# A nanobody against a bacterial plasmid stabilization protein

A tyrosine on a helix of the target, a bacterial plasmid stabilization system protein, offered a binder both a ring to pack against and a hydroxyl for hydrogen bonding. Around it lay nonpolar and charged side chains.

Target sequence: MRLSFTNRFVKAYKKLPRQIREATDKQLGLLLSDPNHPSLNMKKMQGVPDIWEARVTKSYRFTFQIDDEVYTLRNIGPHDILEKP

Starting nanobody: EVQLVESGGGVVQPGRSLRLSCAASGFFLILYSMHWVRQAPGKGLEWIGNIVYDGSTNYNPSLKSLVTISRDDSTNTLYLQMNSLRAEDTAIYYCARDESPDNPTPDGIYDYWGKGTLVTVSS

Folding the sequences together gives this model.
């Protein structure tokens, strides 16, 4: 599995506080090495086709799609990003 | 843990080419502006150039024709290709991560540095 970074994800990542960027880097590493790790809390989203969510911190989430051997990263931010994943 | 490890330095003859590597762990290079910087003996730091998230590169104008920066996202490795090496290119070469997101200029805050790799250009 590998990561593909959308421009939307990168723009959102740059606006994050430093602490959240560091936590995100750790969680992206876990997504590649151990996608079942409990801290990811990885879930397929309801109401949208083929979009997944995972946890960064208590209040921050990221969204992605899975296709072949690629995680395509879509968005990251406070949990309200799940309204527009 | 964020780590940057440079390699590929050594003693080379003038006129030769050399490629330096910087292996990154603990973060993804594509999410940061990454810089190459060098310090010749008895001199200050000299910015060589950088690569930003979209793969675009920016160079010190005095070195632009002699260097190329590239990145391999699959191995999370940054490269510096140097051509037509001269005695004045003798320096310790560092890779560094910019703290600020997507900075194309040398004016960033570099929050993590490698230990450096020594290049000696000598006949």
């Amino acid at each position: 599995m590998r990561l593909s970074f959308t421009n939307r994800f990168v723009k959102a990542y740059k606006k994050l506080p430093r602490q959240i960027r560091e936590a995100t880097d750790k969680q992206l590493g876990l997504l590649l090495s151990d996608p079942n790790h409990p801290s990811l809390n990885m879930k397929k989203m309801q109401g949208v086709p083929d979009i997944w969510e995972a946890r960064v911190t208590k209040s921050y989430r990221f969204t992605f799609q899975i296709d072949d051997e690629v995680y395509t990263l879509r968005n990251i931010g406070p949990h309200d990003i799940l309204e527009k994943p | 843990e964020v780590q940057l490890v440079e390699s590929g330095g050594g003693v080379v003859q003038p006129g030769r080419s050399l490629r330096l590597s910087c292996a990154a762990s603990g973060f993804f290079l594509i999410l940061y502006s990454m810089h190459w910087v060098r310090q010749a003996p008895g001199k200050g730091l000299e910015w060589i150039g950088n690569i930003v998230y979209d793969g675009s590169t920016n160079y010190n104008p005095s070195l632009k024709s002699l260097v190329t920066i590239s990145r391999d996202d699959s191995t999370n490795t940054l490269y510096l290709q140097m051509n037509s090496l001269r005695a004045e290119d003798t320096a310790i070469y560092y890779c560094a991560r910019d703290e600020s997101p997507d900075n194309p200029t040398p004016d960033g805050i570099y929050d993590y540095w490698g230990k450096g790799t020594l290049v000696t250009v000598s006949s």

Residues are numbered sequentially along each chain, without an antibody numbering scheme. Every structure and outcome here was computed, and nothing was measured in a laboratory. Each design was made from the best one so far, called the reference, and compared with it.

## The CDR loops and the target helices

The first design carried Y32W in CDR1, where the binder's Tyr32 had rested against target Tyr13 and hydrogen bonded to it and to Asp25. Predicted affinity fell. No reliable pose emerged, so the lost hydroxyl and the larger ring were only possible causes.

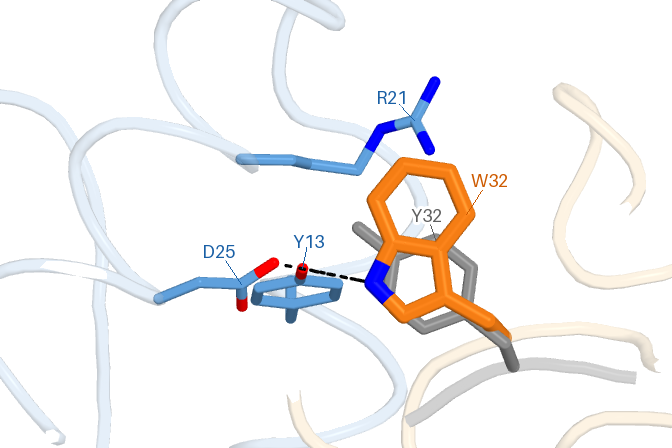
Y32W is shown near target Tyr13, Arg21 and Asp25, with the old side chain gray, the new one orange and target residues blue. Dashes in these pictures mark polar contacts in a single prediction; only those that persist from model to model count as bonds in the text.

E99D+Y112Q altered CDR3. Binder Glu99 had made a salt bridge with target Arg18 and a backbone hydrogen bond to Arg21, while binder Tyr112 had no lasting contact. The pair was computed to be about neutral and was not kept. The shorter Asp99 paired with target Arg21 instead, perhaps trading one salt bridge for a comparable one, and Gln112 stayed unengaged.

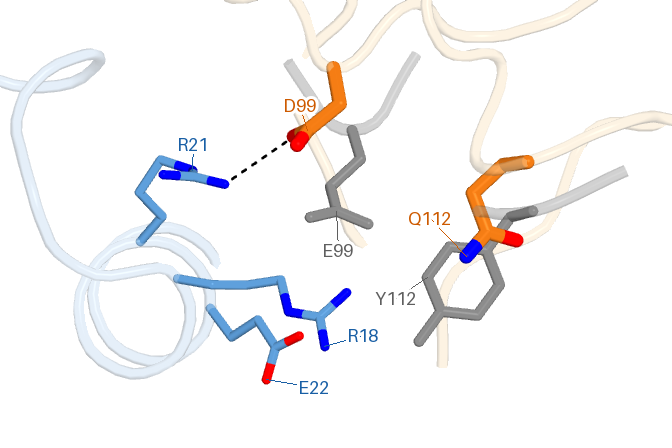
E99D+Y112Q is shown with target Arg18, Arg21 and Glu22.

L31W replaced a CDR1 leucine that lay against target Phe5 and Tyr13. The change was computed to be strongly unfavorable. The complex could not be modelled with confidence, but tryptophan may have been too bulky for this nonpolar patch.

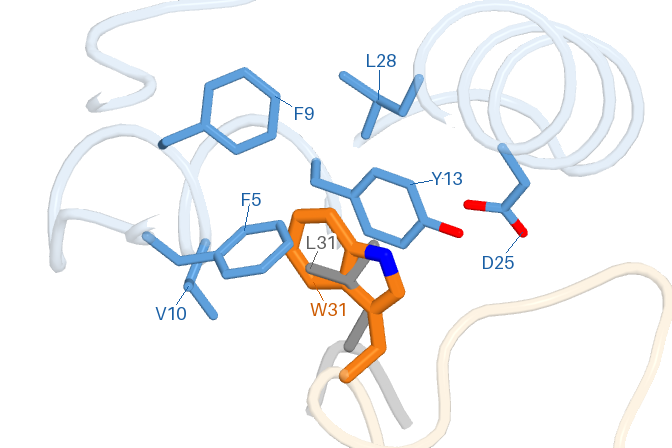
L31W is shown with target Phe5, Phe9, Val10, Tyr13, Asp25 and Leu28.

Y32R exchanged the binder tyrosine that touched target Tyr13 and Asp25 for arginine. Predicted affinity rose sharply, and this design became the reference. Arg32 kept a hydrogen bond to Tyr13 and formed a salt bridge with Asp25. That attraction plausibly outweighed the cost of sitting near the target's positively charged Arg21.

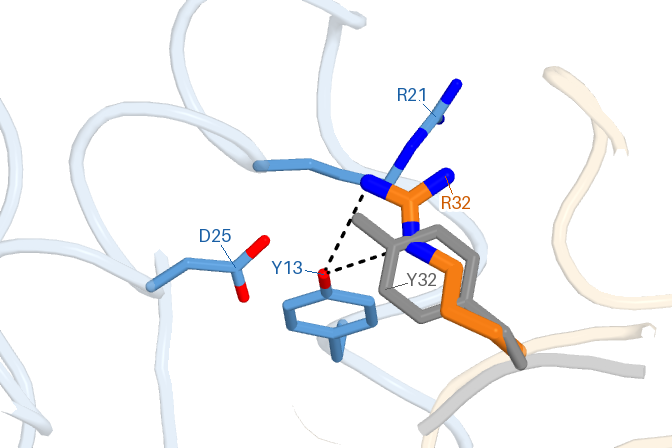
Y32R is shown with target Tyr13, Arg21 and Asp25.

In CDR2, Y53D replaced a tyrosine that leaned on target Val10 and Lys14 and hydrogen bonded to the lysine. The change was computed to be favorable and joined Y32R in the reference. Asp53 gave up Val10 but stayed against Lys14 and formed a salt bridge with it, so either its charge or its smaller size could have helped. Elsewhere, binder Arg32 lost its hydrogen bond to target Tyr13.

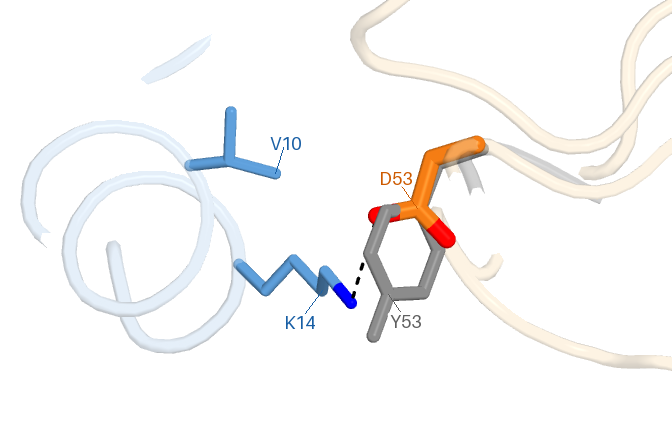
Y53D is shown with target Val10 and Lys14.

D111H altered the CDR3 aspartate that formed a salt bridge with target Arg18. Predicted affinity fell steeply. His111 made only a hydrogen bond to Arg18, and binder Pro101 and Asp102 lost their packing against target Lys14, the proline also leaving Arg21. Although binder Arg32 regained its bonds to target Tyr13 and Asp25, the result suggested that Asp111 helped hold CDR3 in place.

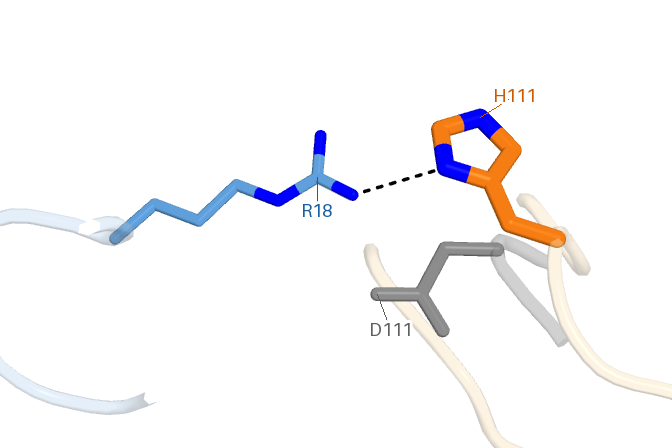
D111H is shown with target Arg18.

## CDR1 and CDR3 across the strand and helices

In I30F+R97L, the binder's original Ile30 had lain on target Phe5, and its Arg97 had only grazed target Asp25. The pair was computed to be strongly unfavorable. With no dependable pose and neither change tested alone, the cause remained open.

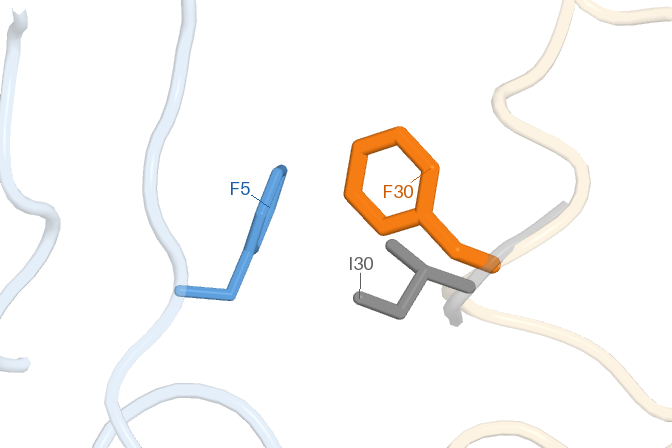
I30F is shown with target Phe5.

R32K+S100D came next. In the reference, binder Arg32 now showed only its closeness to the like charge of target Arg21, and binder Ser100 had no regular partner. Predicted affinity fell by a wide margin. Lys32, still near Arg21, hydrogen bonded to target Tyr13 and paired with Asp25. Binder Glu99 gained a backbone hydrogen bond to Arg21, and Asp100 made no stable contact. These contacts did not explain the loss.

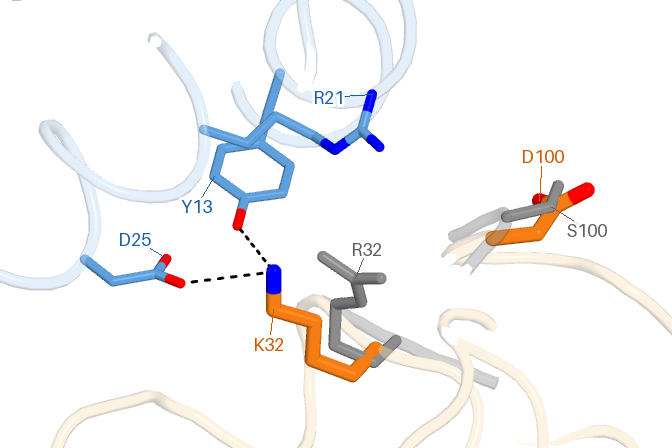
R32K+S100D is shown with target Tyr13, Arg21 and Asp25.

R32Y+S100D replaced the same binder residues, the arginine near target Arg21 and the unengaged serine. This combination was computed to be highly unfavorable. Tyr32 packed against target Tyr13 and hydrogen bonded to it, while Asp100 again found no partner. The loss agreed with the earlier advantage of arginine over tyrosine, although S100D could have contributed in both designs.

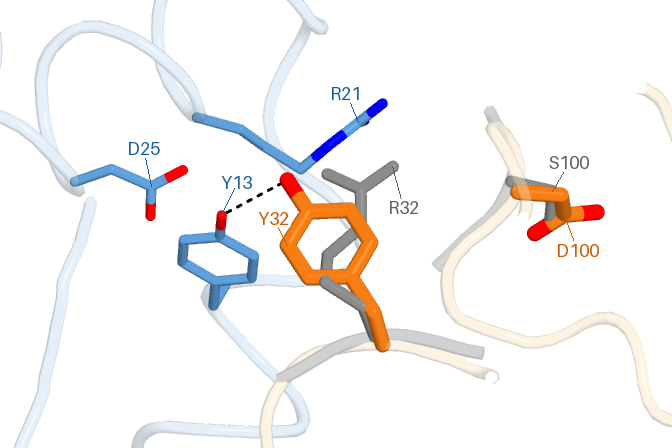
R32Y+S100D is shown with target Tyr13, Arg21 and Asp25.

F28N+D102Y changed both loops. Binder Phe28 had nestled among target Leu3, Phe5, Leu28 and Leu32, and binder Asp102 had lain against target Lys14 in a salt bridge. A large fall in predicted affinity followed. Asn28 retained only Phe5, and Tyr102 scarcely reached Lys14. Lost nonpolar burial and lost charge pairing were both plausible causes and could not be separated.

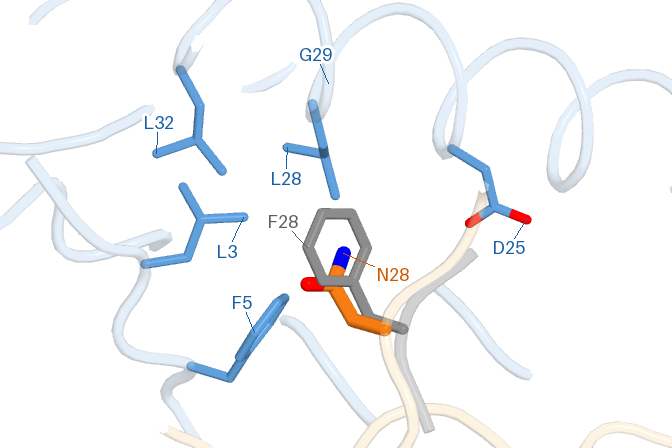
F28N is shown with target Leu3, Phe5, Asp25, Leu28, Gly29 and Leu32.

D107N removed the charge from a CDR3 aspartate with no persistent target contact. Predicted affinity was essentially unchanged, and the reference stood. Asn107 was equally uninvolved, suggesting that this charge mattered little.

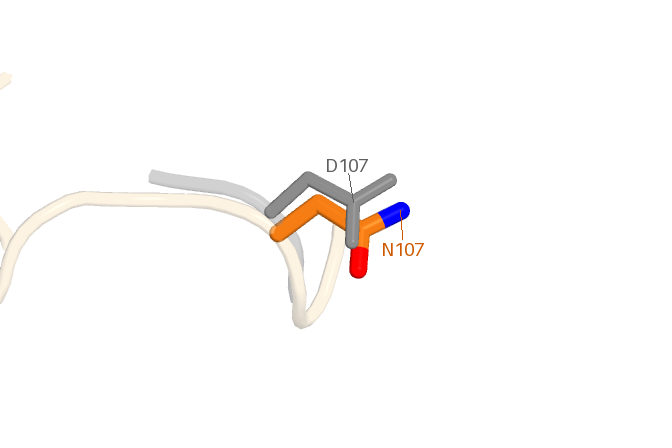
D107N is shown with no target residue near enough to draw.

F27T replaced a CDR1 phenylalanine that rested against target Asp25. The change was computed to be unfavorable. Thr27 hydrogen bonded to Asp25, which binder Phe28 now also touched. Binder Arg32 gained a hydrogen bond to target Tyr13 and a salt bridge with Glu22, while binder Pro101 left target Arg21. The new contacts apparently did not make up for the lost packing.

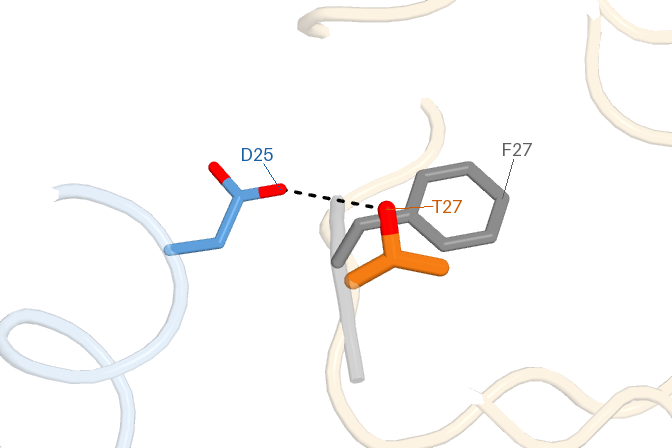
F27T is shown with target Asp25.

## CDR2 and CDR1 around target Val10

D53S+N58A changed CDR2, where Asp53 had packed and paired with target Lys14 and binder Asn58 had no lasting contact. Predicted affinity rose, and both changes entered the reference. Ser53 hydrogen bonded to Lys14, while Ala58 stayed out of contact. A small polar residue at position 53 seemed sufficient without a salt bridge, but the gain could not be assigned to either change alone.

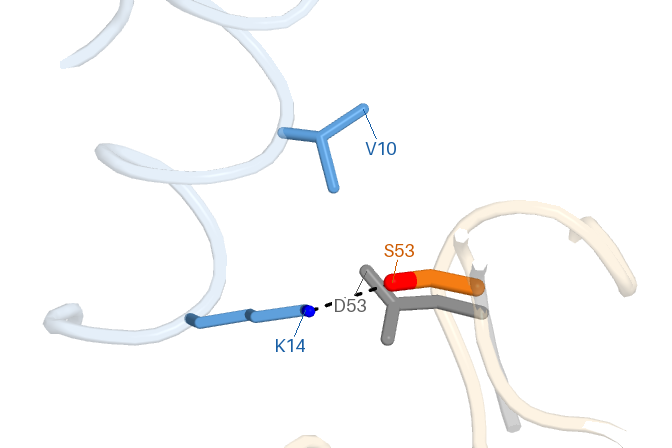
D53S is shown with target Val10 and Lys14.

L31D substituted aspartate for the binder leucine, which now touched target Phe5, Phe9, Val10 and Tyr13. It was computed to be strongly unfavorable. No trustworthy pose was obtained, though burying a carboxylate among nonpolar side chains would be expected to carry a high desolvation cost.

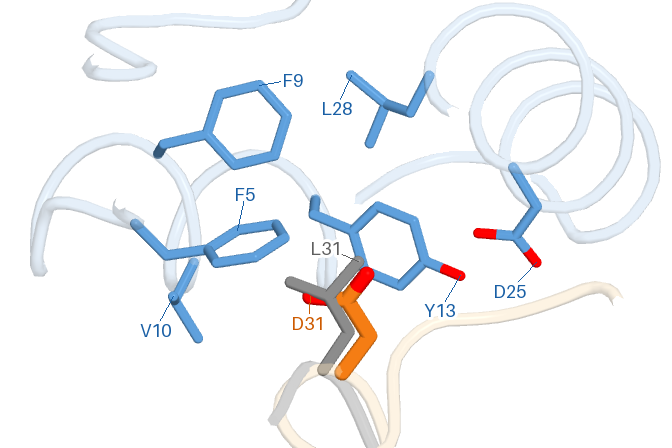
L31D is laid onto the earlier design's pose, with target Phe5, Phe9, Val10, Tyr13, Asp25 and Leu28.

L31V+R32K changed that same leucine together with the binder arginine near target Arg21. Predicted affinity fell sharply. Val31 reached target Phe5 and Tyr13 but no longer Phe9 or Val10. Lys32 bonded to target Tyr13 and Asp25, and binder Glu99 gained packing and a salt bridge with target Arg18. Valine may have underfilled the patch, but lysine had also appeared in an earlier unfavorable pair and could have shared the blame.

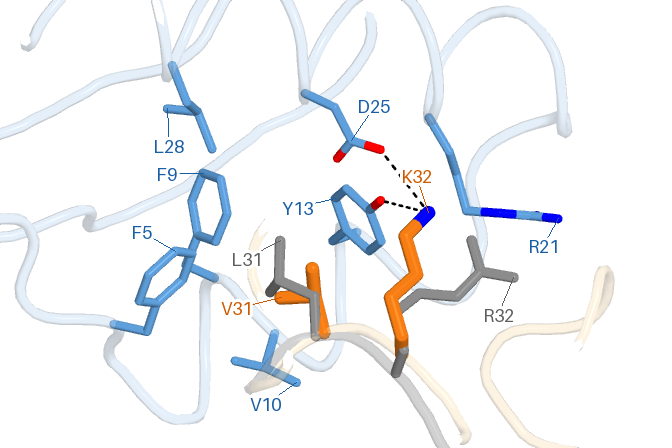
L31V+R32K is shown with target Phe5, Phe9, Val10, Tyr13, Arg21, Asp25 and Leu28.

S53E replaced the binder serine that hydrogen bonded to target Lys14. The change was computed to be unfavorable. Glu53 lay against target Val10 and Lys14 and formed a salt bridge with the lysine, so the contacts alone did not account for the loss. Since glutamate and tyrosine each lost to a shorter residue, size may have mattered more than charge here.

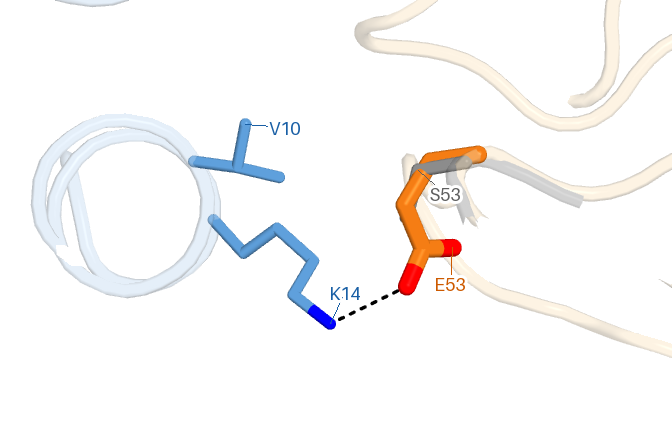
S53E is shown with target Val10 and Lys14.

## The interface as a whole

The best design was the one produced by D53S+N58A. It differed from the start by Y32R+Y53S+N58A, with a confidently modelled interface and much higher predicted affinity.

Final nanobody: EVQLVESGGGVVQPGRSLRLSCAASGFFLILRSMHWVRQAPGKGLEWIGNIVSDGSTAYNPSLKSLVTISRDDSTNTLYLQMNSLRAEDTAIYYCARDESPDNPTPDGIYDYWGKGTLVTVSS

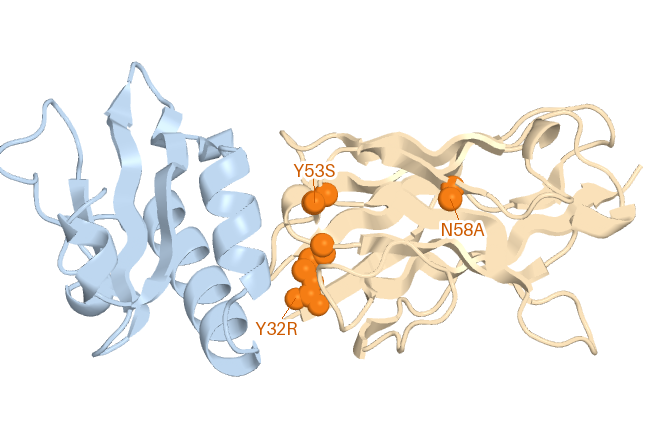
The final complex is shown with the target pale blue, the binder pale orange and the side chains that differ from the start as orange spheres.

Against this target, the predictions favored a nonpolar core in CDR1: binder Phe28 among target Leu3, Phe5, Leu28 and Leu32, binder Ile30 on target Phe5, and binder Leu31 against target Phe5, Phe9, Val10 and Tyr13. The evidence was firmest for Leu31, since positions 28 and 30 were changed only in pairs. Beside this core they preferred phenylalanine at 27 and arginine at 32, although the arginine's polar bonds came and went and were absent from the final model.

In the other loops, they favored a small polar residue at binder position 53 facing target Lys14, which binder Pro101 and Asp102 also touched, and aspartate at 111 near target Arg18. They disfavored a bulky or acidic residue at 31, an aromatic ring at 32, a long side chain at 53 and histidine at 111. Added hydrogen bonds and salt bridges did not reliably raise predicted affinity, particularly when packing was lost in exchange.